# Designing a minibinder for a nucleotidyltransferase domain-containing protein

A tyrosine stands out at this site, offering a broad aromatic ring from a loop that continues into three consecutive prolines. It belongs to our target, a nucleotidyltransferase domain-containing protein from the TACK group.

Target sequence: MGCVRKILRIDIGKIWDGRPAIEHLANYIEQLSKLTNVRAVVVIGSRASGTWKLSSDIDAIVVVDKAVSYTELPPPGVVDPRIYTVKELFEAINAAEYELIEAFEEGKVVYDDGIWKEMLKTYEEVKERLKIRRYKKGWRIHAEAKT

Starting minibinder, 91 residues: MNVTVLFVPASEVPEARRLVEENLPPGARFRIMPLTNPAYAVLALIWADDDDEDLADAVERLVERVKERFGIRRAIPRRLTEERAERRLAA

The two are predicted to dock like this:
């Protein structure tokens, strides 16, 4: 598994068990990779911003080739994966979904086979078209009241 | 649509189903599906994405009650299109 080895080099803090949080994320991605090809992993939330606590979840956008049913996922742990196929990611970017705005603006890219970099171009086009700007603790979109 | 997923220990499914059936707010649905790991099942709570704050609050209270009753650490809330929900909820 090539992406797991690359993921392990990234620092996103520690978990309440005293171990590096990145090890928990890498283990989850290893299990997920048995089901689908993982294209990108982007940490968001407190672990991306450096404001994490030992009790913080590991929130990550995970881009995959094939959708995975909730019935196939590994049992719950500290990882909160936001799983998107490439098509779903493209659609969600064009819909200006807030977690993807956060991911492209503030996310910590821990693995990318090139697809995230490619989708960044799409995000930048959407950002300009919808005039996405930081506003207080969130984001302002030209039609922001509807998001 | 809104979907909140919990992974319920398989041995607790009958009681979890009863708790959900007794407390499900009008406008919400649920499904319980086997997980590939037979020690667990998936409980999905499903309701419309239509700004009904009372319904959202009621579902959140049900989720917290299920978590507390069965020692479940985490629920996974998601806002999905119907097409994405169908793919994620397929058995």
């Amino acid at each position: 598994m090539g992406c797991v080895r690359k993921i392990l080099r990234i620092d996103i803090g520690k978990i309440w068990d005293g171990r590096p949080a990145i090890e928990h994320l890498a283990n989850y991605i290893e299990q997920l990779s048995k089901l689908t090809n993982v294209r990108a992993v982007v940490v968001i939330g407190s672990r991306a911003s450096g404001t994490w606590k030992l009790s913080s979840d590991i929130d990550a956008i995970v881009v995959v080739d094939k959708a995975v049913s909730y019935t196939e996922l590994p049992p719950p742990g500290v990882v909160d994966p936001r799983i998107y196929t490439v098509k779903e990611l493209f659609e969600a970017i064009n819909a200006a979904e807030y977690e993807l705005i956060e991911a492209f603006e503030e996310g910590k890219v821990v693995y990318d086979d090139g697809i995230w970099k490619e989708m960044l171009k799409t995000y930048e086009e959407v950002k300009e078209r919808l005039k996405i700007r930081r506003y207080k603790k969130g984001w302002r979109i030209h039609a922001e009241a509807k998001t | 649509m809104n979907v909140t997923v919990l992974f319920v220990p398989a041995s607790e499914v009958p009681e979890a189903r009863r708790l959900v059936e007794e407390n499900l707010p009008p406008g919400a649905r649920f499904r319980i599906m086997p997980l590939t790991n037979p020690a667990y099942a998936v409980l999905a709570l499903i309701w419309a994405d239509d700004d009904d704050e009372d319904l959202a609050d009621a579902v959140e209270r049900l989720v917290e009650r299920v978590k507390e009753r069965f020692g479940i650490r985490r629920a996974i809330p998601r806002r999905l299109t119907e097409e994405r929900a169908e793919r994620r909820l397929a058995a």

All structures and outcomes here are computed, and none has been tested experimentally. The starting design has no reliably predicted position on the target. Each variant adds binder substitutions to the current lead, initially the starting design, and is compared with it.

## F7W and L35Q

There is reason to expect that F7W with L35Q makes binding much stronger. The binder now has a defined placement. Trp7, in its first strand, lies against the target's Tyr70, Pro75 and Pro76. Gln35, in a binder loop, touches target Thr71 and hydrogen-bonds to the backbone of Tyr70, Thr71 and Leu73.

Flat indole rings suit prolines, and an amide can satisfy exposed backbone as leucine's side chain cannot. Either or both may explain the gain. This variant becomes the current lead.

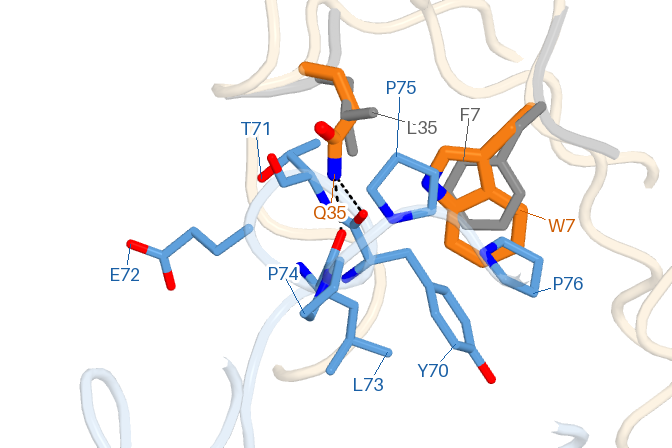
F7W and L35Q beside target Tyr70 through Pro76, with old side chains in gray, new ones in orange and target residues in blue. Only one of the repeated predictions is pictured each time, with dashes for its possible hydrogen bonds; the description keeps to bonds found in a majority of the models.

## V5F and W7I

Assuming the binder acquires V5F and W7I, the complex is predicted to be far less stable. Both first-strand residues touch target Tyr70 in the lead, but the variant has no dependable placement. Phenylalanine may crowd the tyrosine, while isoleucine offers the prolines less surface than tryptophan. Neither is kept.

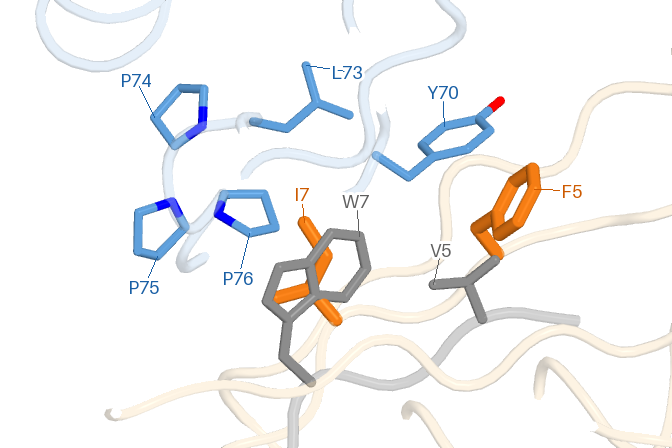
W7I and V5F near target Tyr70, Leu73 and Pro74 through Pro76.

## Q35L and R88F

Predicted consequence of Q35L with R88F: greatly weakened binding. In the lead, Arg88 of the binder's third helix uses its backbone to hydrogen-bond with target Ser69 and Tyr70. It also rests against Tyr70, bonds to the Ile83 backbone and forms a salt bridge with the target's Glu88. The variant cannot be placed reliably, plausibly because polar side chains turn hydrophobic at both binder positions. The lead stands.

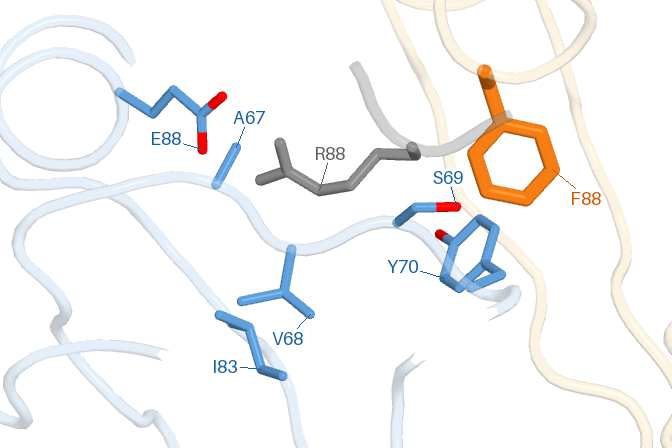
R88F, with the variant laid onto the earlier design's pose, near target Ser69, Tyr70, Ile83 and Glu88.

## V42A and R88S

We can expect V42A with R88S to make binding much weaker. Val42, in the binder's third strand, is another neighbor of target Tyr70. Shortening both side chains probably uncovers the ring, and serine lacks arginine's reach and charge. No trustworthy placement emerges, and both substitutions are dropped.

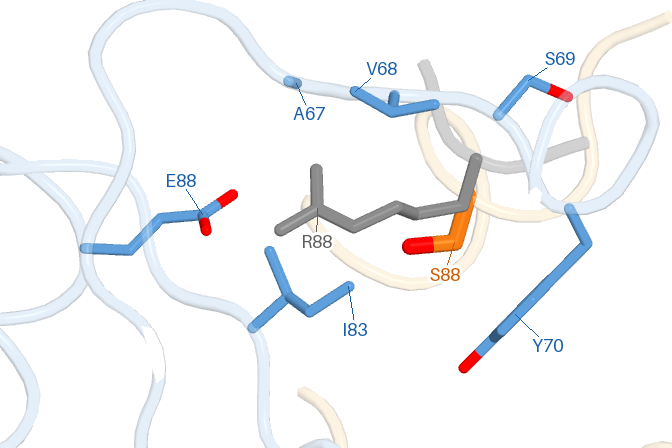
R88S near target Ser69, Tyr70, Ile83 and Glu88.

## V5L and R74V

With V5L and R74V, the modelled complex is less stable. Binder Leu5 still meets target Tyr70, but binder Trp7 and Val42 lose touch with it, and Gln35 loses its bond to that residue's backbone.

In the binder's fourth strand, Arg74 forms salt bridges with target Asp57 and Asp80 and hydrogen-bonds to the Gly77 backbone. Val74 touches Asp57, Val78 and Asp80 without those bonds. New contacts elsewhere apparently fail to compensate, and the lead stays.

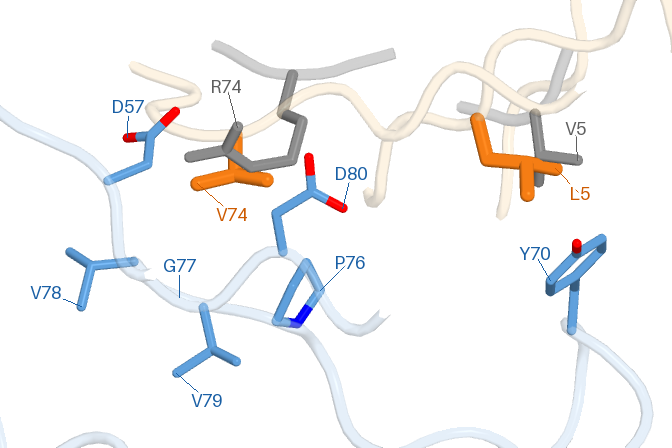
R74V and V5L near target Asp57, Tyr70, Gly77 and Asp80.

## V5I and L80P

Expected consequence of V5I with L80P: much weaker binding. Binder Val5 sits against target Tyr70, which Leu80 in the fourth strand only grazes. The variant has no clear placement. Proline removes a backbone NH and may distort the strand, though the larger isoleucine could also contribute. Both are discarded.

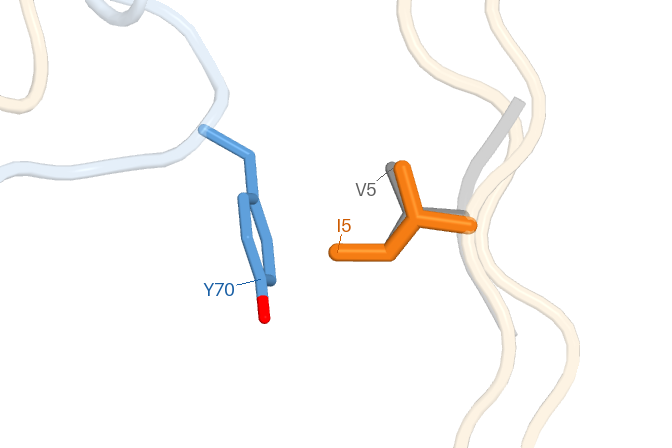
V5I near target Tyr70, with the variant laid onto the earlier design's pose.

## P34H and R88L

There is reason to expect that P34H with R88L weakens binding greatly. Position 34, in the binder's second strand, only brushes target Thr71 either way. Binder Leu88 keeps contact with Tyr70 but loses arginine's hydrogen bonds and salt bridge, while binder Arg78 loses its salt bridge with target Asp80. Hydrophobic contact alone seems insufficient at position 88, although histidine's part is untested. The lead is unchanged.

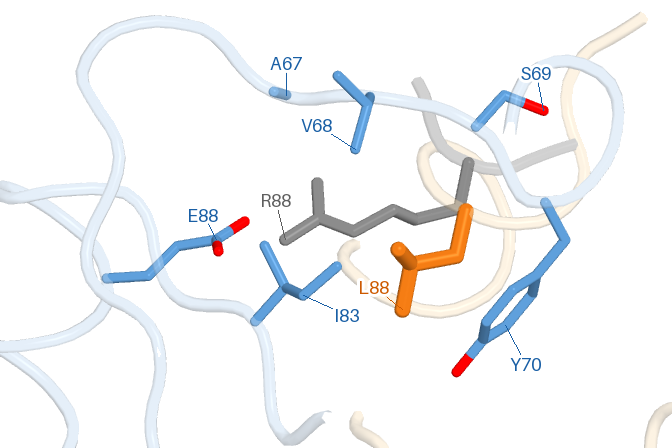
R88L near target Ser69, Tyr70, Ile83 and Glu88.

## I76L and P77G

Assuming the binder acquires I76L and P77G, the complex is predicted to be more stable. In the fourth strand, binder Ile76 touches only target Pro76, whereas Leu76 also reaches Asp80 and Pro81. Neither proline nor glycine at binder position 77 makes lasting target contact.

Leucine branches farther from the backbone, which may fit this surface better, and glycine may let the strand adjust. Their contributions cannot be separated. Both enter the current lead.

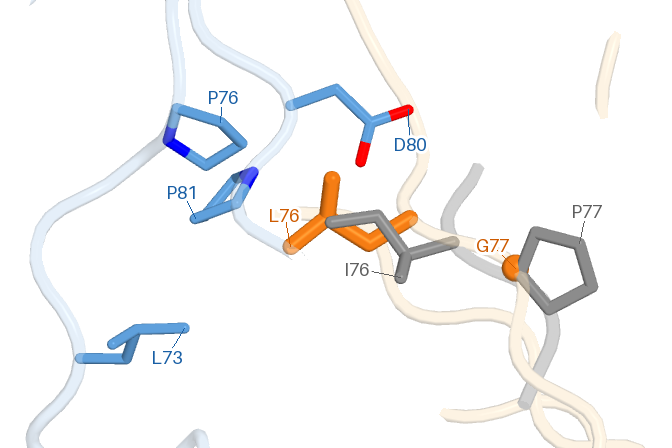
I76L and P77G near target Leu73, Pro76, Asp80 and Pro81.

## W7F and R88V

Computed consequence of W7F with R88V: weakened binding. In this lead, binder Trp7 lies against target Leu73, Pro75 and Pro76 and hydrogen-bonds to the Leu73 backbone. Phe7 keeps the nonpolar contacts but has no ring NH to donate. Binder Val88 retains the backbone bonds and Tyr70 contact, yet loses the links to target Ile83 and Glu88. These polar losses may outweigh new salt bridges elsewhere. Neither substitution is retained.

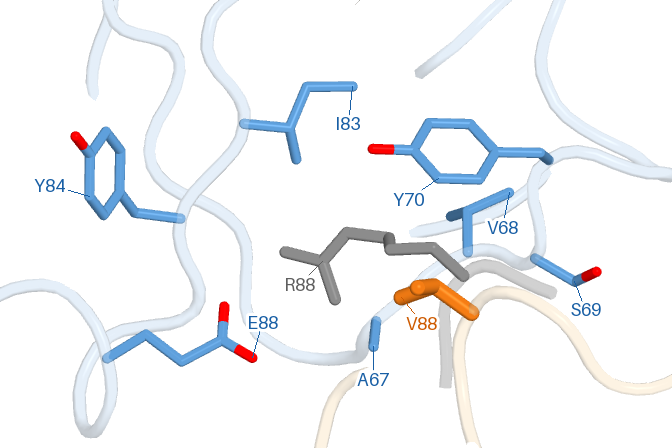
R88V near target Ser69, Tyr70, Ile83 and Glu88.

## R74N

We can expect R74N to make binding stronger. Binder Asn74 gives up arginine's salt bridge with target Asp57 and its contact with Asp80. It keeps the hydrogen bond to the Gly77 backbone and touches Pro75 as well as Pro76.

Here the gain belongs to a single substitution. A compact amide seems to fit beside the prolines while supplying a bond that the earlier valine lacks. R74N joins the current lead.

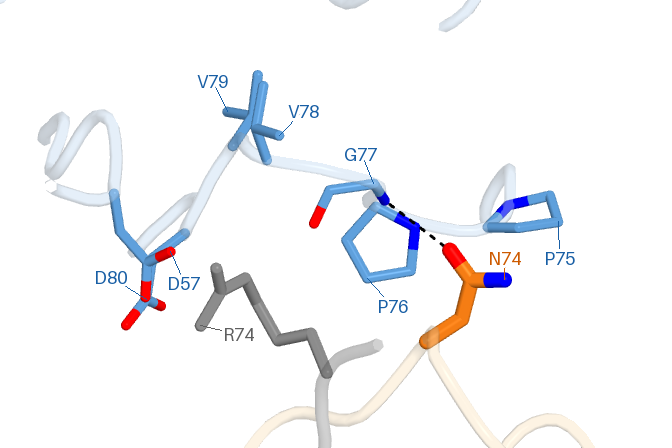
R74N near target Asp57, Pro75, Pro76, Gly77 and Asp80.

## R78Q and R88I

With R78Q and R88I, the predicted complex is less stable, and the binder shifts. Arg78, in its fourth strand, pairs with target Asp80 and bonds to the Pro81 backbone, despite lying near positively charged Arg82. Gln78 instead hydrogen-bonds to Tyr70, and binder Ile88 keeps only nonpolar contact with that tyrosine. Removing both charges plausibly loosens the hold on target Asp80 and Glu88. The lead stands.

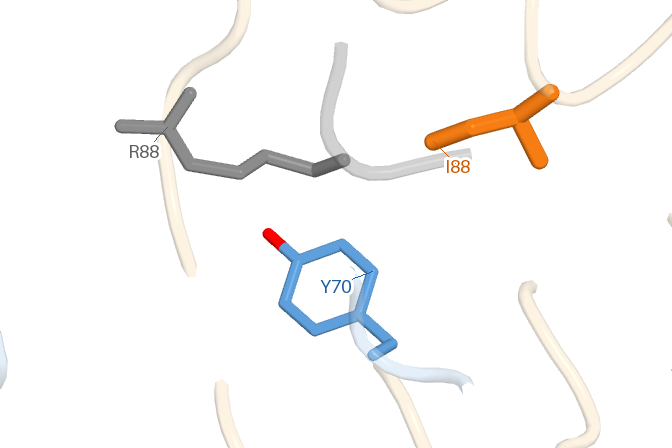
R88I near target Tyr70, with the old binder laid onto the new pose.

## W7Y and R88E

Predicted consequence of W7Y with R88E: greatly weakened binding. Binder Tyr7 still meets target Pro75 and Pro76, but bonds to the backbone of Tyr70 instead of Leu73. The glutamate at binder position 88 only skims Ser69 and Tyr70. Repulsion from the target's own Glu88 is a likely contributor, though the pair leaves this uncertain. Both are set aside.

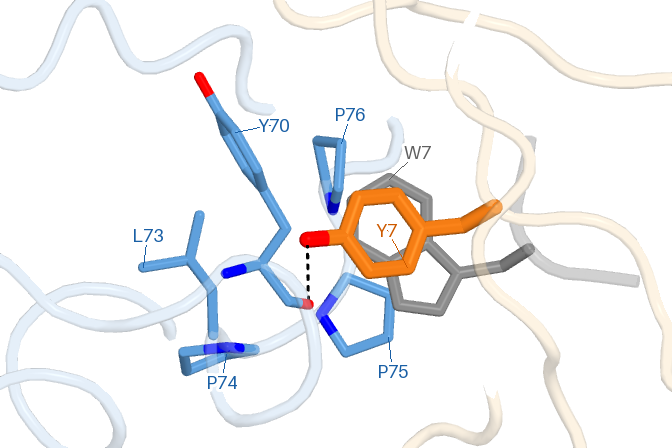
W7Y near target Tyr70, Leu73, Pro75 and Pro76.

## A91S

There is reason to expect that A91S makes binding neither stronger nor weaker. At the binder's C-terminus, alanine and serine alike only graze target Thr71, so the added hydroxyl apparently finds no useful partner. The lead keeps alanine.

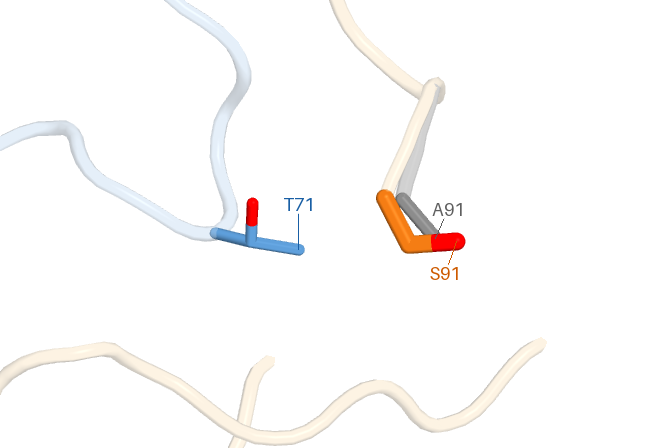
A91S near target Thr71.

## A91T

Assuming the binder acquires A91T, the complex is expected to be about as stable as before. Threonine adds a methyl group as well as a hydroxyl, yet contact with target Thr71 remains marginal. Alanine stays.

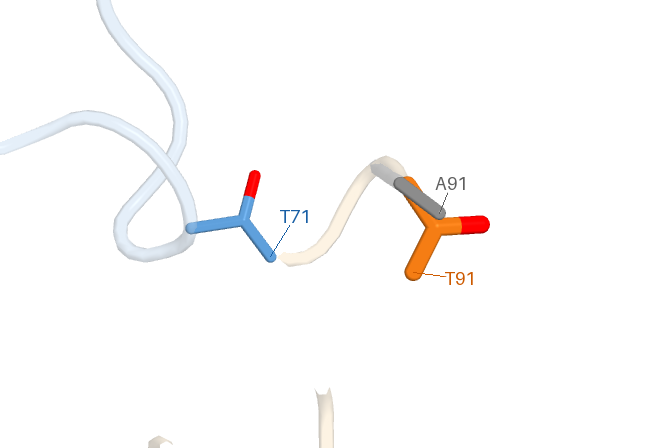
A91T near target Thr71.

## V42N and N74R

Modelled consequence of V42N with N74R: much weaker binding. Binder Asn42 trades valine's nonpolar contact with target Tyr70 for a bond to its backbone. Binder Arg74 regains the Asp57 salt bridge and keeps the Gly77 bond, but leaves the prolines. Binder Trp7 also loses its bond to Leu73, and Gln35 its bonds to Tyr70 and Thr71. Undoing R74N probably explains part of the loss, and asparagine may disturb the loop's fit further. Neither is kept.

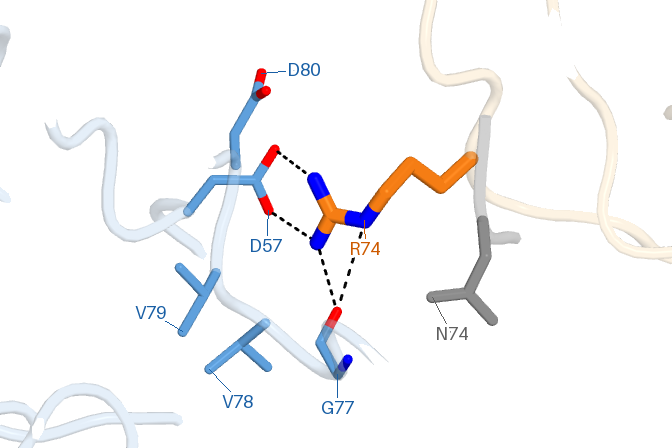
N74R near target Asp57, Gly77, Val78 and Asp80, with the old binder laid onto the new pose.

## Q35L and R88Y

We can expect Q35L with R88Y to make binding far weaker, and the variant has no reliable placement. Binder Leu35 lacks the amide that holds the target loop. Tyr88 offers a hydroxyl but no positive charge for the target's Glu88. The result resembles the earlier pairing with phenylalanine, and the lead is retained.

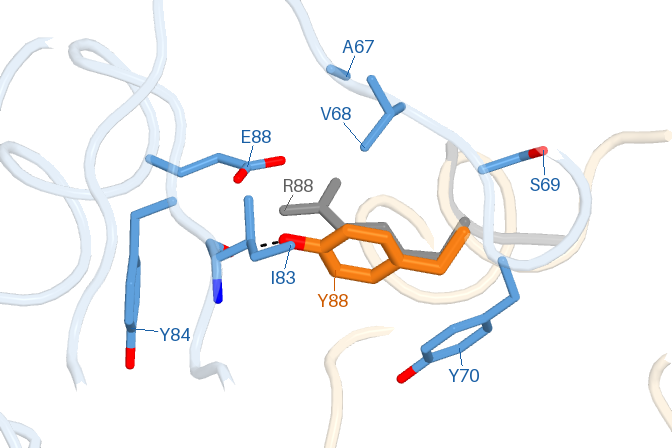
R88Y near target Ser69, Tyr70, Ile83 and Glu88.

## What the target wants from a binder

The best design carries F7W, L35Q, R74N, I76L and P77G. It has a confidently modelled interface and is predicted to bind far better than the starting design.

Final sequence: MNVTVLWVPASEVPEARRLVEENLPPGARFRIMPQTNPAYAVLALIWADDDDEDLADAVERLVERVKERFGIRNALGRRLTEERAERRLAA

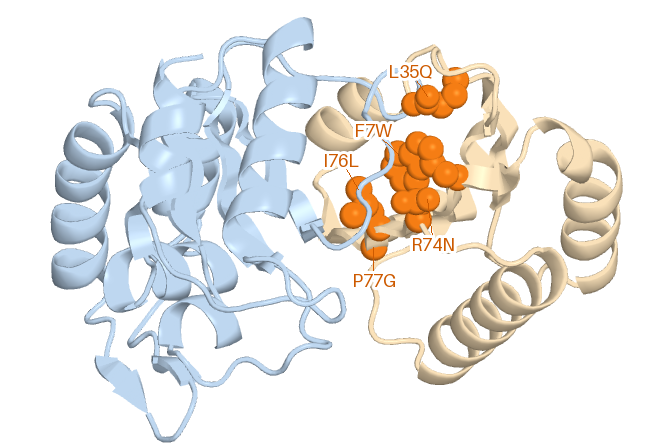
The whole final complex, with the target in pale blue, the binder in pale orange and side chains that differ from the start as orange spheres.

The predictions favor surrounding target Tyr70 with binder Val5, Val42, Arg88 and Leu89, while bonding to the exposed backbone nearby. That calls for an amide at binder position 35, tryptophan at 7 to cover the prolines and bond to Leu73, and a compact amide at 74 for Gly77. Leucine at 76, accompanied by glycine at 77, extends contact toward target Pro81. Binder position 91 is indifferent among the small residues tried.

They also favor arginine at binder positions 78 and 88, facing target Asp80 and Glu88. Every replacement of Arg88 fares worse, as does every replacement of Val5, Trp7, Gln35 or Val42, though always alongside another substitution. With that caveat, the predictions argue against enlarging Val5, making Val42 smaller or polar, removing these polar side chains, or placing proline at binder position 80. Nor do they reward every salt bridge: at binder position 74, asparagine beside the prolines is preferred to arginine reaching for Asp57.